Client: The target is a CDI immunity protein domain-containing protein from Planococcaceae: MNLAEKLQIPQELTPMYDYFSFIMKGPILFLGAMRSFSQNEGYSVDYHNCEFSNEMHPLEEDYFEDGIRFSIDISHAYESEVIVSLDTFYKYLSRACTFYLEIHPDDSEEIKKLLEKIRLNLNINETN

The starting nanobody, numbered sequentially rather than by an antibody scheme, is: QVQLVESGGGLVQAEGSLRLSCLVSGDVSSQRVMGWYRQAPGKQREFVARITGDTYTKYADSVRGRFTISKDNSKKTLYLQMGSLQPEDTAVYYCRLALGRDYWGQGTQVTVSS

A model of the two together, with the target as the first chain:
């Protein structure tokens, strides 16, 4: 099963899919992102951006109040971005982690610890 | 207790340069989200630049290309390199650290003469 089939991310959330596809290229990127997410911080690398709303101050020009923003730094007239809820982020991050562990099973203990820390920090309910 | 202390302000002629510093002191668990803000006389405080983590930077349109935000984690210091300064950059510059809440420095005055 490939990444797209595993994640099942809706087309309107393509910037989030592109982000997960990019960090899936290797353990340095994926674990780097997971460690940042576990500290309630986004992880932006190259031209792929992930920003948590708590990073922003209301005085910033592109401020958003809640959620997590995924964008591609095309710069200029074209912007490709989406803002997702914390629940949506966690849902698809969990699927990305499952796919990652099929490729990198030796990272299972670290990924599971980081994902649980993320769930707790984001106050995500387990009943769903 | 967390404290932020800005320095490096002063008087400079137009087209000049200054480098501002912000020293973070106290027992801080993270310095990953920091920024610079400024307030000109009679105006509201405005955003200048933010750094998240080690490499992600954002700038207000008015300073993009002229100012560079950076930090040195080993020295617990945030920097703002300001180039091509103009009279409209005259303001008190404030350092911010976001860590569960906002921490602010007392500010450093930058005055750009024409």
């Amino acid at each position: 099963m490939n990444l797209a089939e595993k994640l099942q991310i809706p087309q309107e959330l393509t910037p989030m899919y592109d982000y997960f596809s990019f960090i899936m290229k290797g353990p340095i990127l994926f674990l780097g992102a997971m460690r940042s997410f576990s500290q309630n911080e986004g992880y932006s690398v190259d031209y792929h951006n992930c920003e948590f709303s708590n990073e922003m101050h209301p005085l910033e020009e592109d401020y958003f109040e809640d959620g997590i923003r995924f964008s591609i730094d095309i710069s200029h007239a074209y912007e490709s971005e989406v803002i997702v809820s914390l629940d949506t982020f966690y849902k698809y991050l969990s699927r990305a982690c499952t796919f990652y562990l099929e490729i990198h099973p030796d990272d299972s203990e670290e990924i599971k610890k980081l994902l649980e820390k993320i769930r707790l920090n984001l106050n995500i309910n387990e009943t769903n | 207790q967390v404290q932020l202390v800005e320095s490096g302000g002063g008087l400079v002629q137009a087209e000049g340069s200054l480098r501002l510093s912000c020293l973070v002191s106290g027992d801080v668990s993270s310095q990953r989200v920091m920024g610079w803000y400024r307030q000109a006389p009679g105006k509201q405080r405005e955003f200048v630049a933010r750094i998240t983590g080690d490499t992600y930077t954002k700038y207000a349109d008015s300073v993009r290309g002229r100012f560079t935000i950076s930090k040195d984690n080993s020295k617990k210091t945030l920097y703002l390199q300001m180039g091509s300064l103009q009279p409209e950059d005259t303001a008190v510059y404030y350092c911010r650290l976001a860590l569960g809440r906002d921490y602010w420095g007392q500010g450093t005055q930058v005055t750009v003469s024409s």

Consultant: Every structure and binding outcome here is predicted, and none is measured.

Client: How does the G53I mutant fare against the target compared with the starting design?

Consultant: It is predicted to fare far worse. The binder's G53, in CDR2, has no stable contact with the target, and the mutant cannot be placed reliably, so contacts don't explain the drop. The starting design stays.

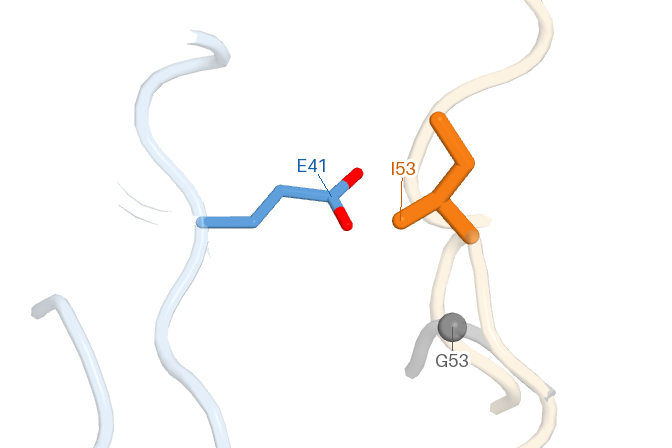
G53I near the target's E41, with the old side chain in gray, the new one in orange and target residues in blue. Each close-up shows one of several predicted models, with close polar atoms joined by dashes; the discussion ignores those that don't recur across predictions.

Client: Could R32S cost the binder some of its grip?

Consultant: No, the predicted grip tightens, making this the best design so far. In CDR1, serine replaces arginine's packing and salt bridge to the target's E41 with a hydrogen bond. The pose also shifts: the binder's Q31 reaches target Y43 and S44, while some CDR2 contacts disappear. The gain may owe more to that rearrangement than to serine's own bond.

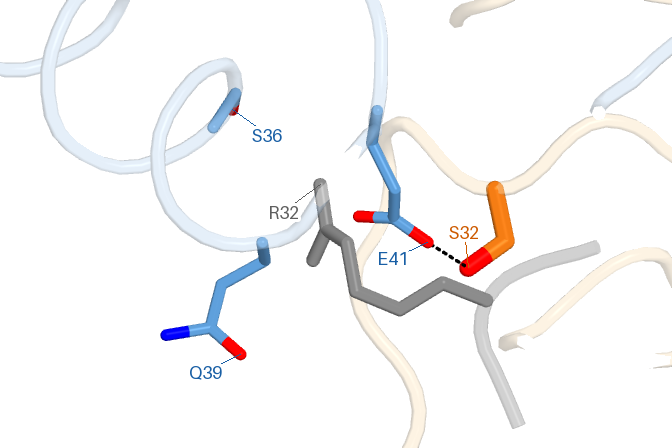
R32S with the target's S36, Q39 and E41.

Client: Is S32R/T52R/T55S/A98S worth pursuing for binding?

Consultant: Yes, it is predicted to bind better, and all four changes carry forward. The restored R32 forms a salt bridge with target E41 and a hydrogen bond to the Q39 backbone. In CDR2, T52 bonded to target E51, whereas the longer R52 bonds to the G42 backbone, lies along G42 to S44 and pairs with E55. S55 loses a faint touch on target D46, and S98 only grazes target E55, where alanine packed. Arginines plausibly suit this acidic patch, but no single change can take the credit.

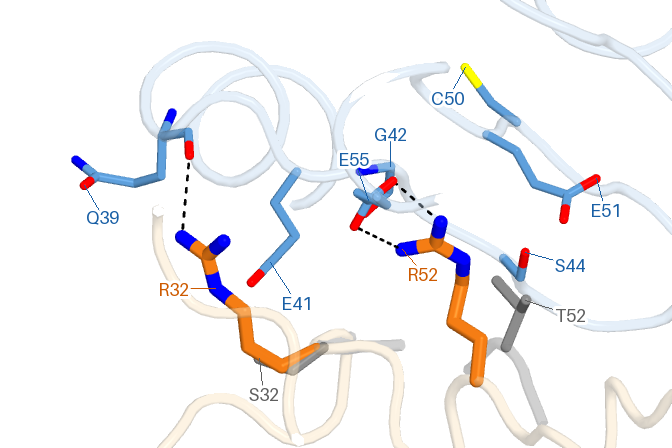
T52R and S32R with the target's Q39, E41, G42, S44, E51 and E55.

Client: Would V33P make the binder hold the target any differently?

Consultant: Yes, more strongly in the prediction, so it is kept. Proline rests against target E55 as valine did, while the binder's Q31 gains packing on target S44 and its R50 loses contact with target M56. Proline restricts the backbone, so it may steady CDR1 in a useful shape.

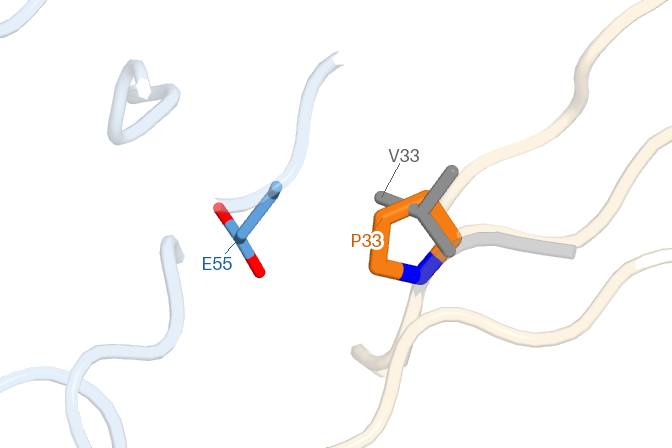
V33P beside the target's E55.

Client: Is Q31Y/R32K/Y56K/S98R going to bind worse?

Consultant: Yes, far worse by prediction, and it is dropped. No dependable pose emerges. Before the changes, the binder's Q31 and R32 held the target around E41, its Y56 lay against target S44, N49 and E51, and its S98 made little contact. Several anchors change together, so the blame can't be assigned.

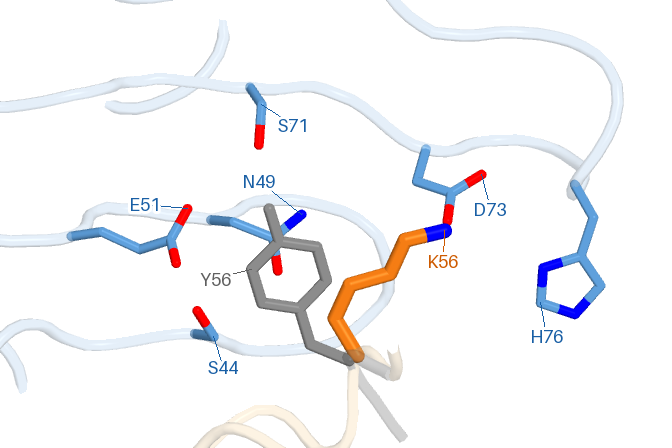
Y56K, with the mutant laid onto the earlier design's pose, near the target's S44, N49, E51 and S71.

Client: Gain, loss or no change from G53I on the best design so far?

Consultant: A large predicted loss, so glycine stays. Isoleucine only brushes target E41. The binder's R50 and R52 gain polar contacts, but its S29 loses a hydrogen bond to target E41, and its Q31 comes away from target E41 and Y43. In this setting the added bulk seems to unsettle CDR1.

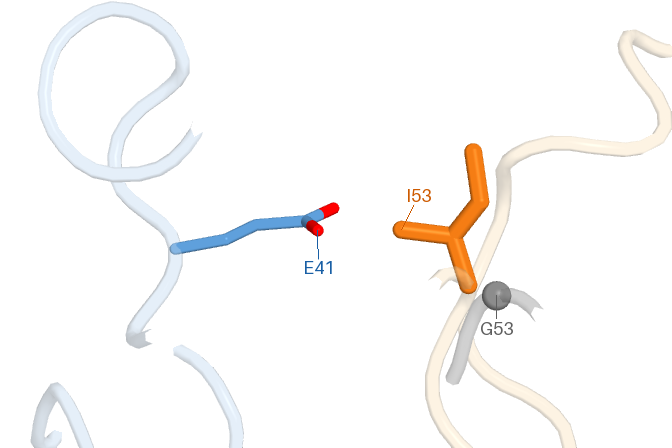
G53I near the target's E41, with the old binder laid onto the new pose.

Client: Briefly, how does R32K compare with the best design so far?

Consultant: It is predicted to fare worse, and arginine stays. Lysine keeps the packing and salt bridge with target E41 but loses the hydrogen bond to the Q39 backbone, and the binder's R52 stops packing against target G42. In this pose, arginine's branched, hydrogen-bonding tip apparently offers something beyond charge.

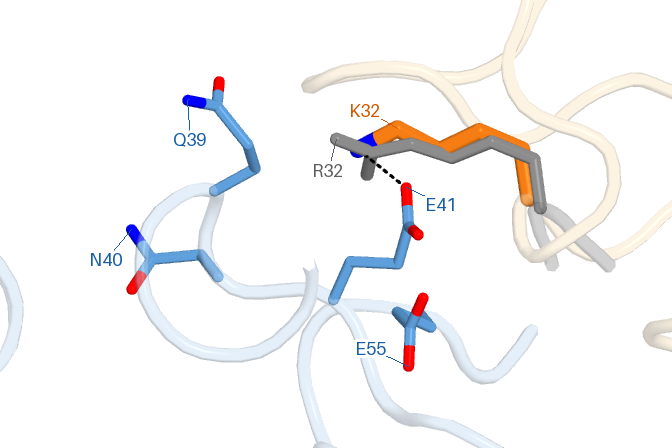
R32K with the target's Q39, N40, E41 and E55.

Client: Could Y56R loosen the binder's hold?

Consultant: Yes, the predicted hold loosens greatly, and the change is rejected. This CDR2 tyrosine lies against target S44, N49 and E51 and hydrogen-bonds to E51. With arginine there is no trustworthy pose, which suggests that a positive charge cannot replace the ring, even beside an acidic residue.

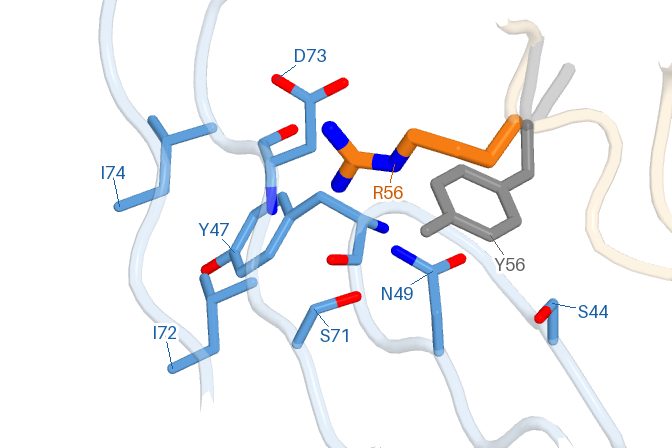
Y56R, with the mutant laid onto the earlier design's pose, near the target's S44, Y47, N49 and D73.

Client: Is P33K/R52I/S55N worth taking further?

Consultant: No, its predicted binding is far worse. K33 forms salt bridges with target E51 and E60, and N55 makes only glancing contacts around target D46. I52 packs against target E51 but gives up arginine's links to G42 and E55, and several CDR1 contacts vanish too. The new salt bridges evidently don't compensate, though the changes can't be judged separately.

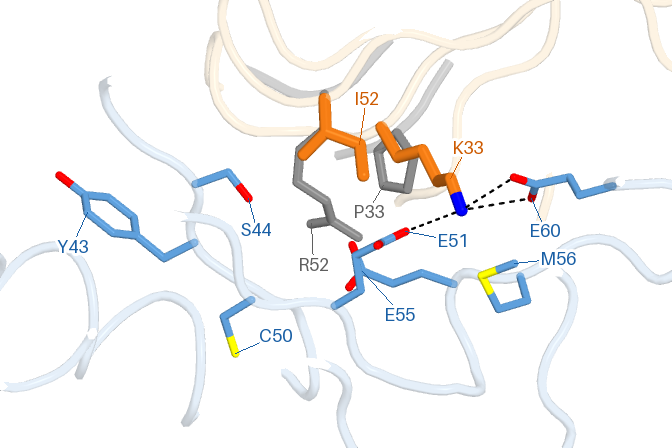
R52I and P33K with the target's S44, E51, E55 and E60.

Client: Would R50T/G53I/D54E bind any differently from the best design so far?

Consultant: Yes, it is expected to bind more strongly, and all three CDR2 changes carry forward. T50 gives up arginine's salt bridges to target E51, E60 and D62, but also removes a positive charge near target R69. The binder's K58 picks up bridges to target E51 and D62, and its S55 bonds to the target's D46 backbone. I53 now packs against target S44 and V45, while position 54 still makes no lasting contact. G53I alone was very harmful both times, so perhaps a smaller residue at 50 lets the loop seat the isoleucine. No mutant isolates that effect.

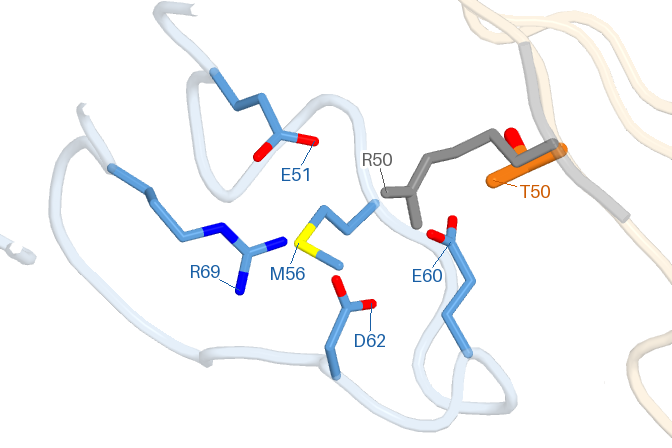
R50T with the target's E51, M56, E60, D62 and R69.

Client: Will R32L/I53V/R96P bind the target worse?

Consultant: Yes, the prediction is far worse, so it is set aside. L32 loses the hold on target Q39 and E41, and V53 no longer rests on target S44 and V45. In CDR3, R96 bonded to the target's E55 backbone, lay against H57 and paired with E60, whereas proline merely skims H57. Any of these losses could matter.

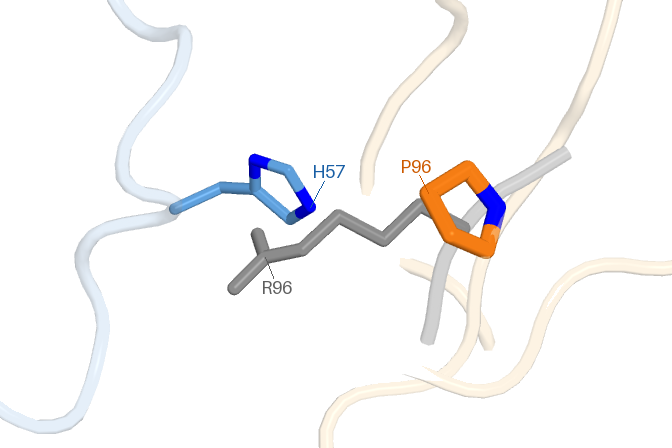
R96P beside the target's H57, with the old binder laid onto the new pose.

Client: Is S29P a gain, a loss or neither?

Consultant: A predicted loss, so serine stays. This CDR1 residue hydrogen-bonds to target E41, while proline, which has no donor to offer, hardly reaches it. The missing bond is the likely cause, though backbone stiffening could contribute.

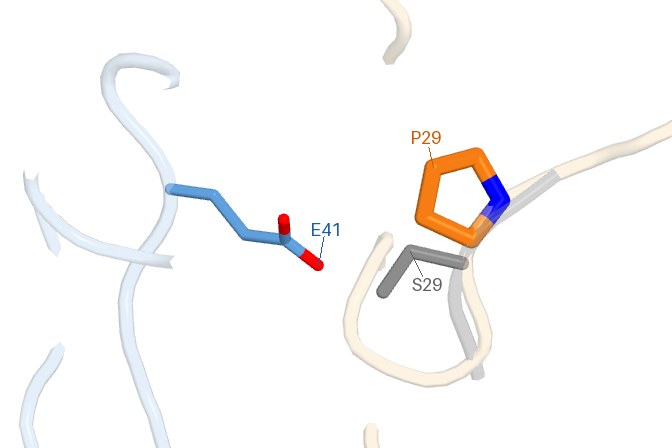
S29P beside the target's E41.

Client: How does S98I fare?

Consultant: Worse, according to the prediction, and it isn't kept. By now this CDR3 serine both packs against target E55 and bonds to its backbone. Isoleucine keeps only the packing, and the binder's R96 loses its own bond to that backbone. A small polar residue seems to fit better here.

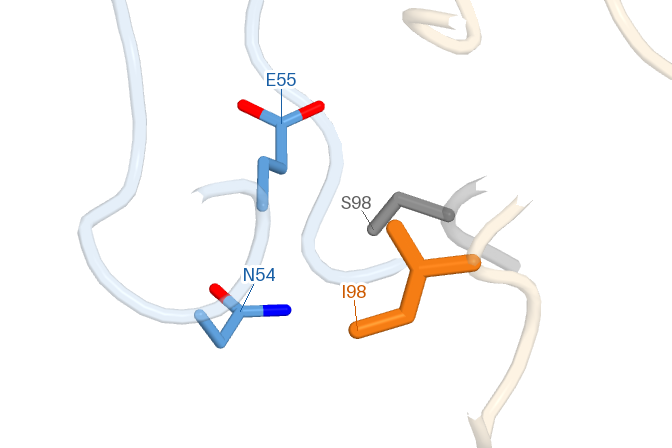
S98I with the target's N54 and E55.

Client: Could S55T cost the binder any grip?

Consultant: No, the modelled grip stays about as before, so serine remains. Threonine preserves the hydrogen bond to the target's D46 backbone and adds packing against Y47, without a clear benefit.

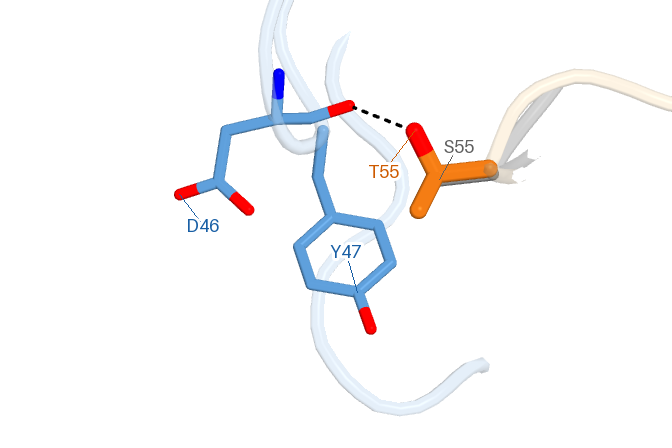
S55T with the target's D46 and Y47.

Client: Is S55F worth pursuing?

Consultant: Not for binding, which is predicted to be about the same, so serine again remains. Phenylalanine trades the hydrogen bond for packing against target D46 and Y47. This position appears to tolerate quite different side chains.

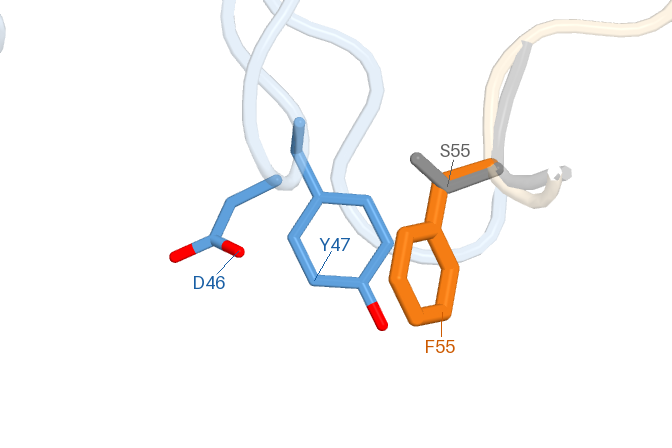
S55F with the target's D46 and Y47.

Client: Would Y56F alter how the binder holds the target?

Consultant: No, predicted binding is essentially unchanged, and tyrosine is retained. Phenylalanine still lies against target N49 and E51 but cannot hydrogen-bond to E51. Taken with Y56R, this suggests that the ring matters much more than its hydroxyl.

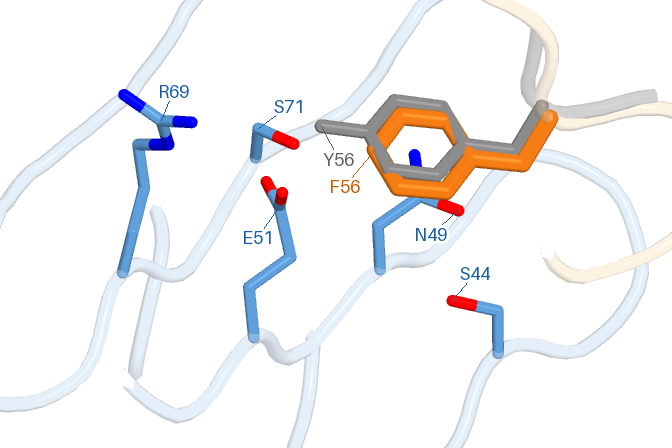
Y56F with the target's S44, N49, E51, R69 and S71.

Client: Is Q31E/P33R/S98Y going to bind worse?

Consultant: Yes, computed binding is far worse, and the mutant is discarded. E31 loses glutamine's contacts with target E41, Y43 and S44, possibly through repulsion from E41, and the binder's S29 and R32 lose hydrogen bonds as well. R33 pairs with target E51 and E60 but sits near the positive R69, while Y98 bonds to target N54 instead of the E55 backbone. Disruption of CDR1 may outweigh the new contacts, but no change is tested alone.

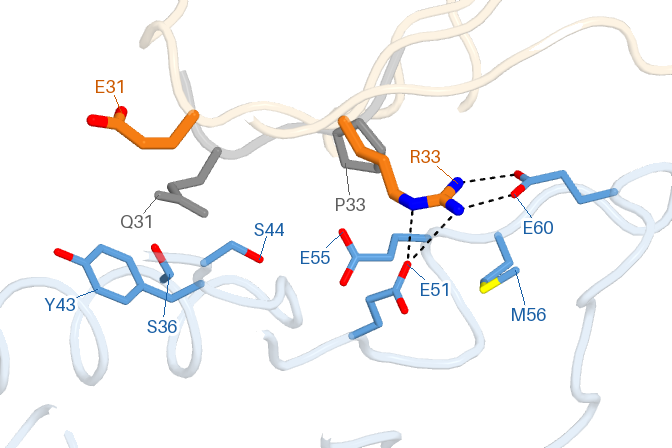
Q31E and P33R with the target's Y43, S44, E51, E55 and E60.

Client: Which design is best overall?

Consultant: The one carrying V33P/R50T/T52R/G53I/D54E/T55S/A98S. It is predicted to bind far better than the start, with a confidently modelled interface: QVQLVESGGGLVQAEGSLRLSCLVSGDVSSQRPMGWYRQAPGKQREFVATIRIESYTKYADSVRGRFTISKDNSKKTLYLQMGSLQPEDTAVYYCRLSLGRDYWGQGTQVTVSS

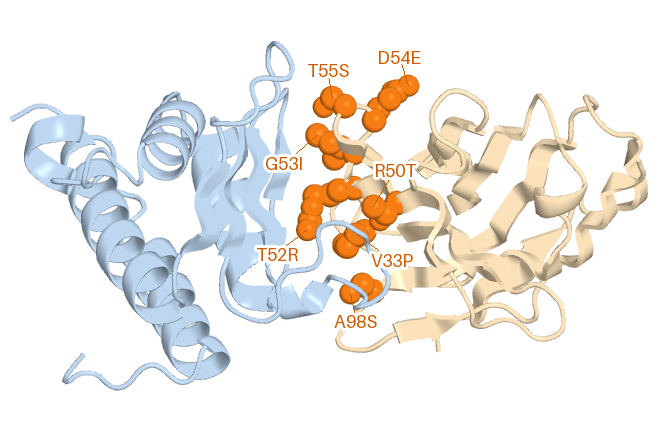
The whole final complex, with the target in pale blue, the binder in pale orange and side chains that differ from the start as orange spheres.

Client: What does this target want from a binder?

Consultant: The predictions favor hydrogen-bond donors and well-placed positive charges against its acidic surface, often reaching its backbone. In CDR1, that means S29, Q31 and R32 around target E41, followed by proline at 33, although serine did better at 32 in the starting context. In CDR2, they favor R52 spanning target G42 and E55, an aromatic ring at 56, and K58 pairing with target E51 and D62. Hydrophobic I53 is favored only alongside R50T/D54E. In CDR3, R96 and a small polar S98 hold the target's E55 backbone, while framework residues Y37, R45, F47 and W104, never varied here, cover target H57 and L59.

Binder position 55 is permissive. The predictions argue against proline at 29, lysine at 32, arginine at 56 and isoleucine at 98, and against combinations that add salt bridges at the expense of CDR1's contacts.